# Editing a nanobody against a uracil DNA glycosylase superfamily protein

The surface covered by this nanobody consisted mainly of one face of a helix, hydrophobic at one end and polar and acidic toward the other, together with a neighbouring patch of proline and leucine. It belongs to a uracil DNA glycosylase superfamily protein from Pseudomonadota. All structures and binding outcomes described here were predicted by computer, and none was measured.

Target sequence: MPNSLSIFYHHAHVDEPKSLGDTAILTHRLAQLSVSHIAPLTAFVEDLRSQRNLTHEIPHFDPFDGGTLAECLFLLEAPGSRAVESGFISRNNPDETAKNFFTFNREAGLDRRRTVVWNVVPWYVGTGQKIRPVTLKDIRDAEPALRSLLPLLPNLKVVVLVGQKPPERKRCFGN

Starting nanobody: EVQLVESGGGVVQPGGSLRLSCVASRIDVSSNSNAWYRQTPGNQRDWLATISRGGTIYYADSVKGRFTVSRDNAKNTVYLQMNSLRPEDTALYYCRDYKGAYWGQGTLVTVSS

Co-folded model of the target and the binder:
């Protein structure tokens, strides 16, 4: 008969679309910010939040992804409101873009532990619930952050730019 | 040009201690996270510890409780205090500032009986 610890442990491993909408699952994800494959990236986010004086508008890397071990980096444009609310750039966020990304990668057979997801502009560019398009100035302002990130991904082999159109695949599939 | 120079390595018996230093030039160690890594032949560099810009410290499980990272902004230096050393800690030790991708030549730590 499973005990209550076994039931809670099972919740911590839930990997389904929109699962970060569940407070218990989110709490367990937040507890993983210091695990070895993520901790250097957590420190990167803390630096960036401090440098920009932005505490909650820069979400963390998702511990369920590959973190510093990743071979493939998916670059989106900027965080959406659900990423800001959950605190994670995650394919498990409770929004349709995250669900579509989750489904595409699952159907492609791409192990998420070999990937990492981030944004060209790491901070929310909207006001309240209103997100705006990313501008060239935003990208220029964000370039130093991207340059600081890349050395933290020593196994990186490919970068996939994910824009407003369907995701393009370059070398994320092991041929 | 930005330089990070590691020092303080040497030969020590199991259970011993060493303090490594990483002296930075042309970059401020206070401006970004700093990290320690180590490497054994034939393997990629392993992350050990990071001290963030704000002073938050993260450790890999393999060294937690034995290694301590600290930073002296006035000397522009990052330290790694290594206690209770084990043979598996034998490696080249490198520091990194998060702004750059510079890896110096490293400092060798050998733990042997």

Residues are numbered sequentially along each chain, not by an antibody scheme. At the start, the binder's CDR1 met target D47 and Q51, while CDR2 lay along the helix around E46. CDR3 reached target P40, A43, F44, P151 and L152, and framework W47 covered target S36, A39 and P40. Each round edited the baseline, meaning the best design so far, and was compared with it.

## Round 1: S33P

Binder S33, in CDR1, hydrogen-bonded to target D47 through its backbone and side chain. With proline there, the design was far less likely to bind, by the model, and the baseline stayed. No reliable binding arrangement emerged. Proline has neither a backbone NH nor a hydroxyl, so it probably left the aspartate without its partner.

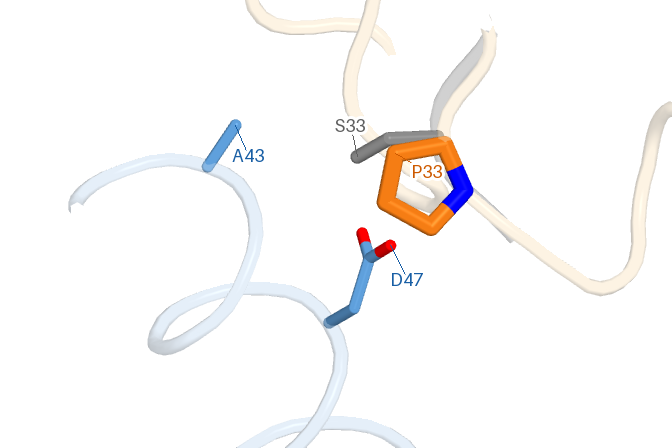
S33P laid onto the baseline's pose near target A43 and D47, with the old side chain gray, the new one orange and target residues blue. These views use one predicted model apiece and draw its polar contacts as dashes; the discussion ignores those that don't recur across predictions.

## Round 2: R96A

In CDR3, R96 rested against target P151. Shortening it to alanine left predicted binding about the same, and the edit was not kept. A96 had no lasting contact with the target, which suggests that the arginine's contact had contributed little.

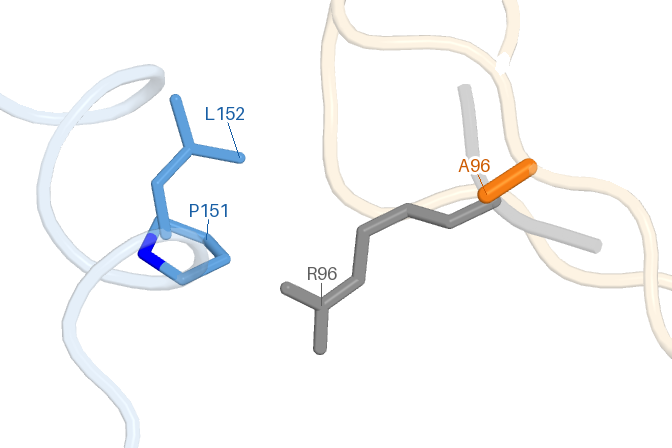
R96A beside target P151 and L152.

## Round 3: Y98L

Y98, also in CDR3, lay against target A43, F44 and L152 and hydrogen-bonded to the backbone of P40. Leucine was predicted to weaken binding greatly and was discarded. The model could not place this variant with confidence. Although hydrophobic, leucine is shorter and cannot form a side-chain hydrogen bond, so it presumably could not span the site.

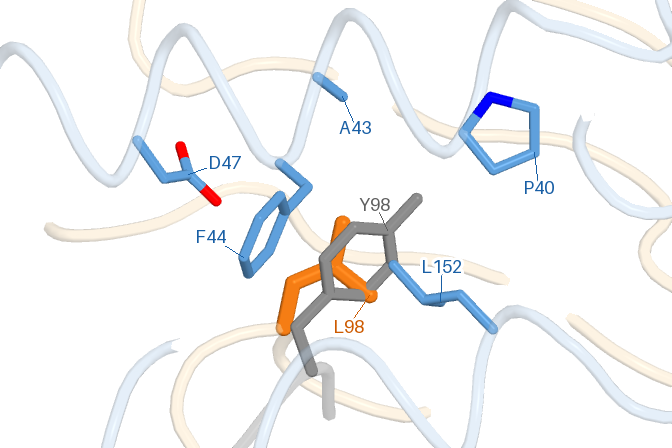
Y98L among target P40, A43, F44, D47 and L152.

## Round 4: S31T, S33I and Y58L

In CDR1, S31 made a backbone hydrogen bond to target Q51, and S33 held D47. In CDR2, Y58 covered target S34, A39, T42, A43 and E46 and hydrogen-bonded to that glutamate. The combined edits were expected to hurt badly, and none was retained. The complex became uncertain. Removing the hydroxyls that faced D47 and E46 is a plausible cause, but no single edit can be blamed.

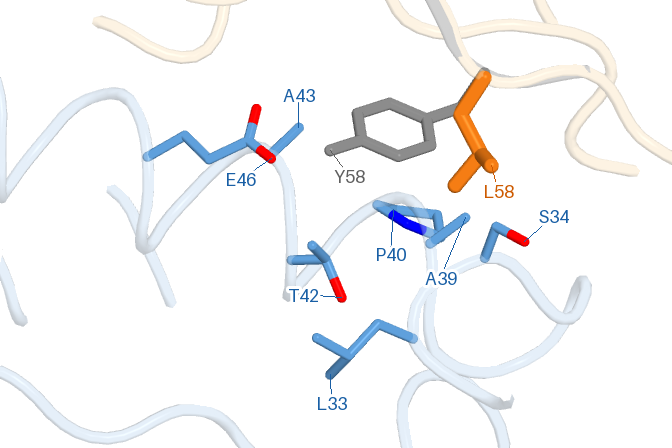
Y58L laid onto the baseline's pose, near target S34, A39, T42, A43 and E46.

## Round 5: T56S

T56, in CDR2, only grazed target E46. With serine, the modelled interface improved, and this design became the baseline. S56 formed a hydrogen bond to E46. Threonine also carries a hydroxyl, so the gain probably came from geometry: without the neighbouring methyl group, the hydroxyl may have turned more freely toward the carboxylate.

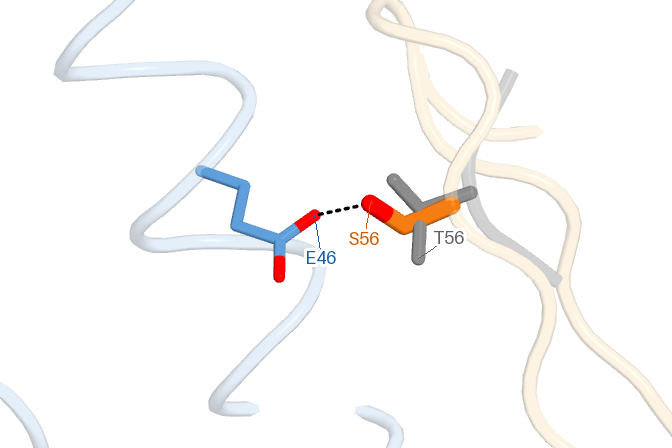
T56S beside target E46.

## Round 6: A101D

A101, in CDR3, sat against target P151. The aspartate variant was expected to be a much weaker binder and was set aside. D101 still touched P151, and binder Y98 gained packing against P40. However, Y98 lost its hydrogen bond to the P40 backbone, binder S31 lost its bond to Q51, and binder R53 stopped packing against D47. Such scattered changes suggest that the whole nanobody shifted.

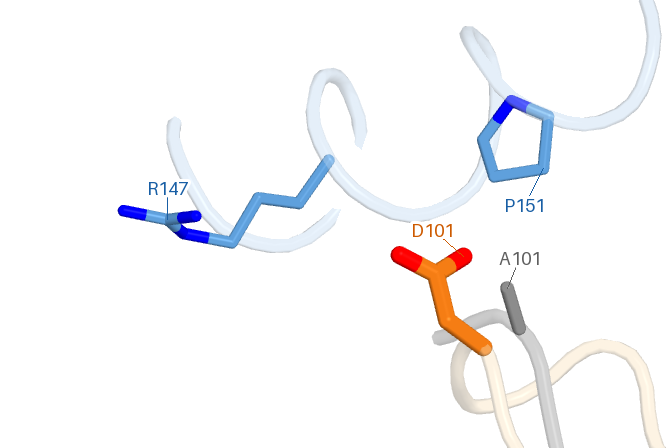
A101D near target R147 and P151.

## Round 7: S33D, S56K and Y58D

All three original side chains hydrogen-bonded to target acids, S33 to D47, and S56 and Y58 to E46. The charged replacements made binding far less likely in the model, so the baseline held. No dependable pose was found. Lysine could in principle pair with E46, but the new aspartates probably faced repulsion from the target's carboxylates. Their separate effects remained unknown.

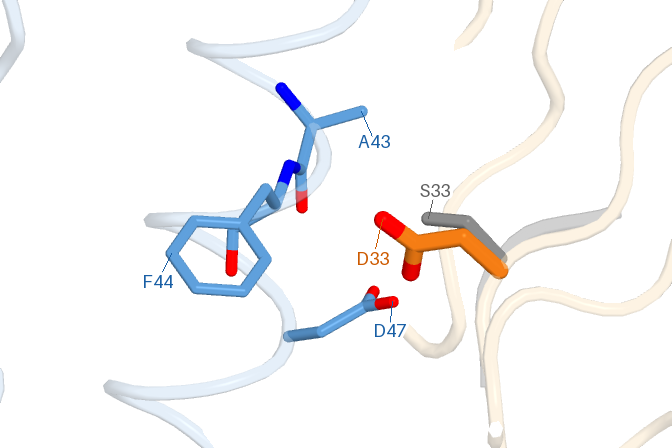
S33D laid onto the baseline's pose, near target A43, F44 and D47.

## Round 8: Y58T, Y59R and G100K

Y58 lay broadly across the helix and bonded to target E46. Its neighbour Y59 merely brushed target S36, as CDR3's G100 did S148 and P151. The modelled interface deteriorated sharply, and the edits were dropped. The nanobody's placement was no longer clear. Threonine keeps a hydroxyl but lacks tyrosine's reach and flat ring, a possible explanation, though the added positive charges may also have mattered.

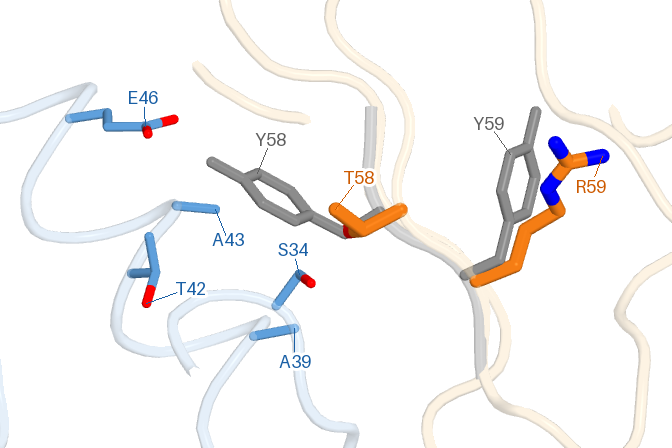
Y58T and Y59R near target S34, A39, T42, A43 and E46.

## Round 9: S33M

This edit exchanged the CDR1 serine bonded to target D47 for a long, flexible methionine. It was predicted to weaken binding severely and was not carried forward. The model found no convincing complex. Unlike proline, methionine retains the backbone NH, so that group alone appeared insufficient. Serine's hydroxyl, its small size or both probably mattered.

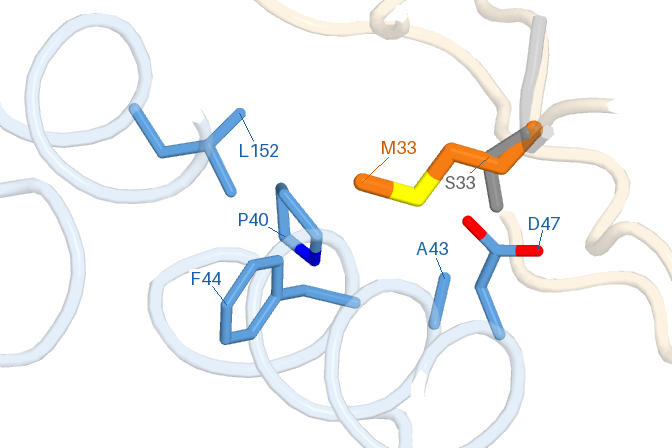
S33M among target P40, A43, F44, D47 and L152.

## Round 10: S52L

S52, in CDR2, nestled against target A43 and hydrogen-bonded to E46. Leucine was expected to hurt greatly, leaving the baseline unchanged. The variant had no trustworthy pose. A branched hydrocarbon probably crowded the helix while depriving the glutamate of a donor.

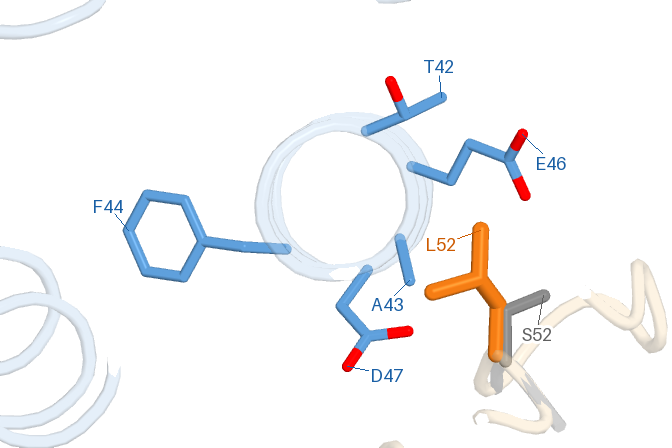
S52L laid onto the baseline's pose, near target T42, A43, F44, E46 and D47.

## Round 11: G54P, K99N and A101D

G54, in CDR2, had no persistent target contact. In CDR3, K99 skimmed target S148 and A101 lay against P151. Together the edits were predicted to strengthen binding, and all three entered the baseline.

P54 packed against target E46, while binder S52 gained packing against E46 and binder R53 against S50. N99 made no stable contact, and D101 stayed on P151. Proline may have stiffened CDR2 in a shape that fitted the helix, although this round could not apportion credit. The contacts did not explain why A101D, unfavorable alone, was acceptable here.

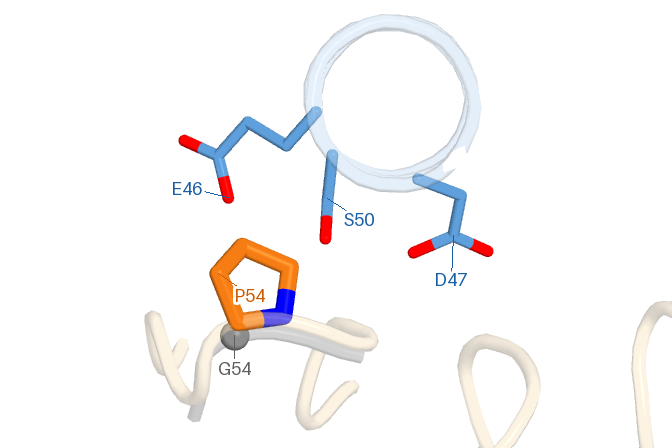
G54P near target E46, D47 and S50.

## Round 12: P54A, N99R and D101A

P54 touched target E46, D101 touched P151, and N99 had no regular partner. After these three edits, the design was expected to be a weaker binder, and it was not adopted. R99 gained a backbone hydrogen bond to target S148, but A54 lost contact, A101 only grazed P151, and binder S52 no longer packed against E46. The new bond seemingly could not offset the looser fit.

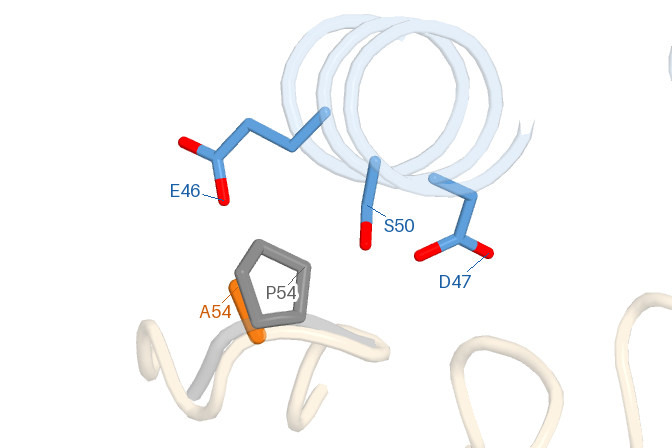
P54A near target E46, D47 and S50.

## Round 13: Y98L

Leucine was tried again in the updated baseline, where Y98 lay against target P40, F44 and L152 and bonded to the P40 backbone. By the model, the variant was much less likely to bind, and tyrosine stayed. Again no secure pose emerged, suggesting that the gains elsewhere had not made this tyrosine dispensable.

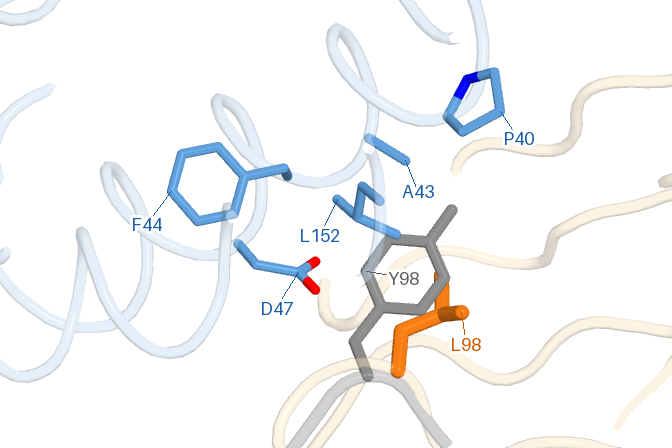
Y98L in the updated baseline, among target P40, A43, F44, D47 and L152.

## Round 14: Y98S

Serine offered a hydroxyl without the ring that rested on target P40, F44 and L152. The modelled interface deteriorated heavily, and the edit was discarded. S98 made only glancing contact with target D47 and S148, and binder R96 lost a hydrogen bond it had acquired to the P151 backbone. Taken with leucine, this suggested that the site needed tyrosine's ring and reach, beyond hydrophobicity or a hydroxyl alone.

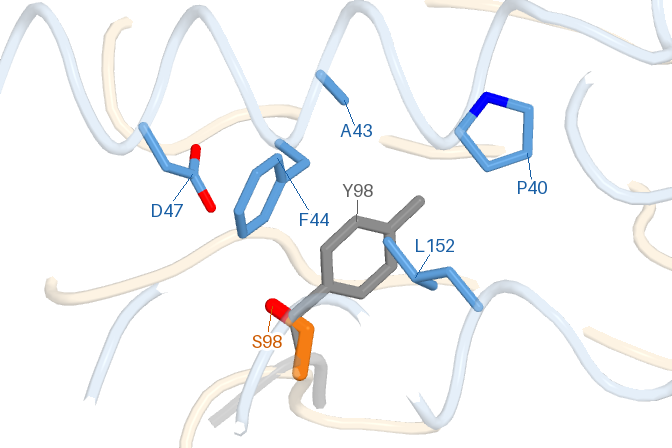
Y98S among target P40, A43, F44, D47 and L152.

## Round 15: S31N

By this stage, CDR1's S31 was only in faint contact with target Q51. Asparagine was expected to help and joined the baseline. N31 restored the backbone hydrogen bond to Q51 seen in the starting design. Because the bond used the main chain, asparagine probably acted indirectly, by favoring a suitable loop shape.

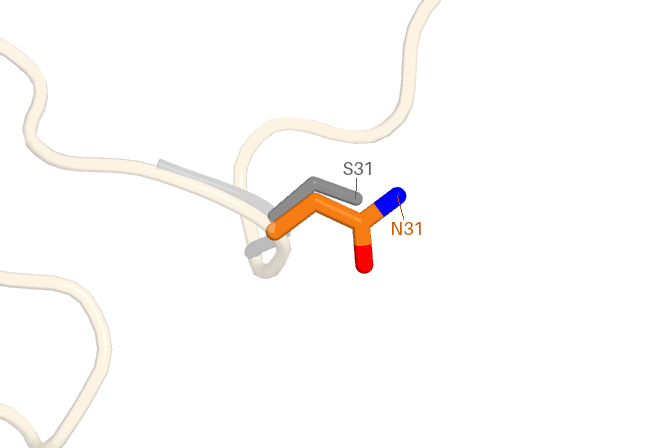
S31N, with no target residue close enough to be drawn.

## Round 16: P54G

This edit returned the CDR2 proline, which lay against target E46, to the original glycine. Predicted binding weakened sharply, so proline was retained. G54 had no consistent contact, and binder S52 lost its packing against E46, as it had in the variant containing A54. This single edit isolated proline's value in the current baseline, probably a combination of direct contact and loop rigidity.

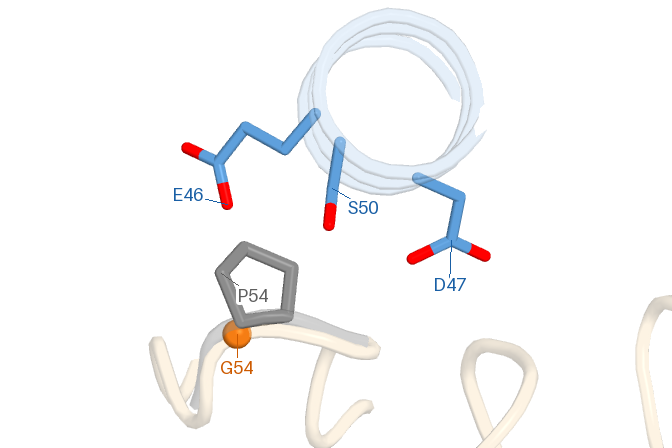
P54G near target E46, D47 and S50.

## Round 17: R96I

R96, in CDR3, now hydrogen-bonded to the backbone of target P151. Isoleucine was expected to make little difference, and the baseline kept arginine. I96 did not reliably reach the target. As with alanine, losing the contact cost little, perhaps because a bond at the edge of an interface competes with water.

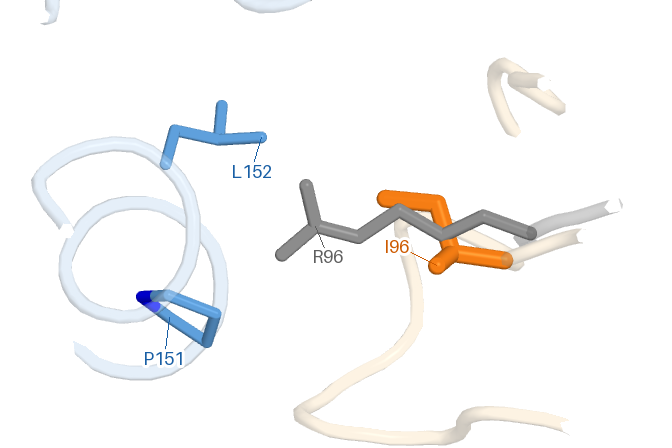
R96I beside target P151 and L152.

## Round 18: S33Y

Tyrosine replaced the CDR1 serine that bonded to target D47. The design was expected to be a far weaker binder and was not kept. Its position on the target was unresolved. Tyrosine carries a hydroxyl, but at the end of a bulky ring. Like the other replacements here, it presumably could not supply a small donor close to the backbone.

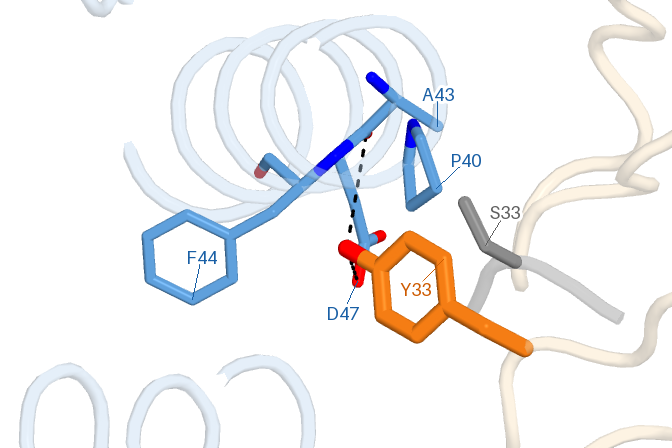
S33Y among target P40, A43, F44 and D47.

## The best design

The best design came from round 15 and carried S31N, G54P, T56S, K99N and A101D. It was predicted to bind far better than the start, with a confidently modelled interface that also included a hydrogen bond from framework Q44 to target N155.

Final nanobody: EVQLVESGGGVVQPGGSLRLSCVASRIDVSNNSNAWYRQTPGNQRDWLATISRPGSIYYADSVKGRFTVSRDNAKNTVYLQMNSLRPEDTALYYCRDYNGDYWGQGTLVTVSS

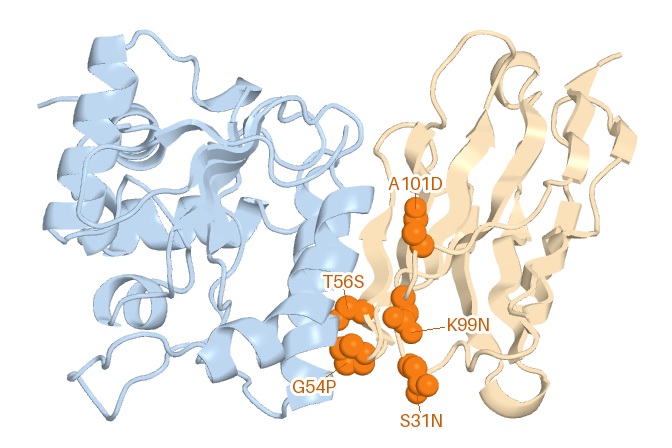
The final complex, with the target pale blue, the binder pale orange and side chains that differ from the start as orange spheres.

## What this target wants from a binder

The predictions favored small hydroxyl donors facing the helix's acids: binder S33 for target D47, and S52 and S56 for E46. They favored proline at binder position 54, against E46, and asparagine at 31, whose backbone met Q51. Binder N32, R53 and W47 also contacted the target but were never edited.

Tyrosine was favored at binder position 98, where it covered target A43, F44 and L152 and bonded to the P40 backbone. Binder Y58 appeared to play a similar part between A39 and E46, although it was only changed alongside other residues. Position 96 tolerated alanine and isoleucine, while the value of N99 and D101 remained unclear.

The predictions argued against bulk at binder positions 33 and 52, proline at 33, glycine at 54 and smaller side chains at 98. Acids facing target E46 or D47 also looked unpromising, and A101D was favorable only as part of a combination.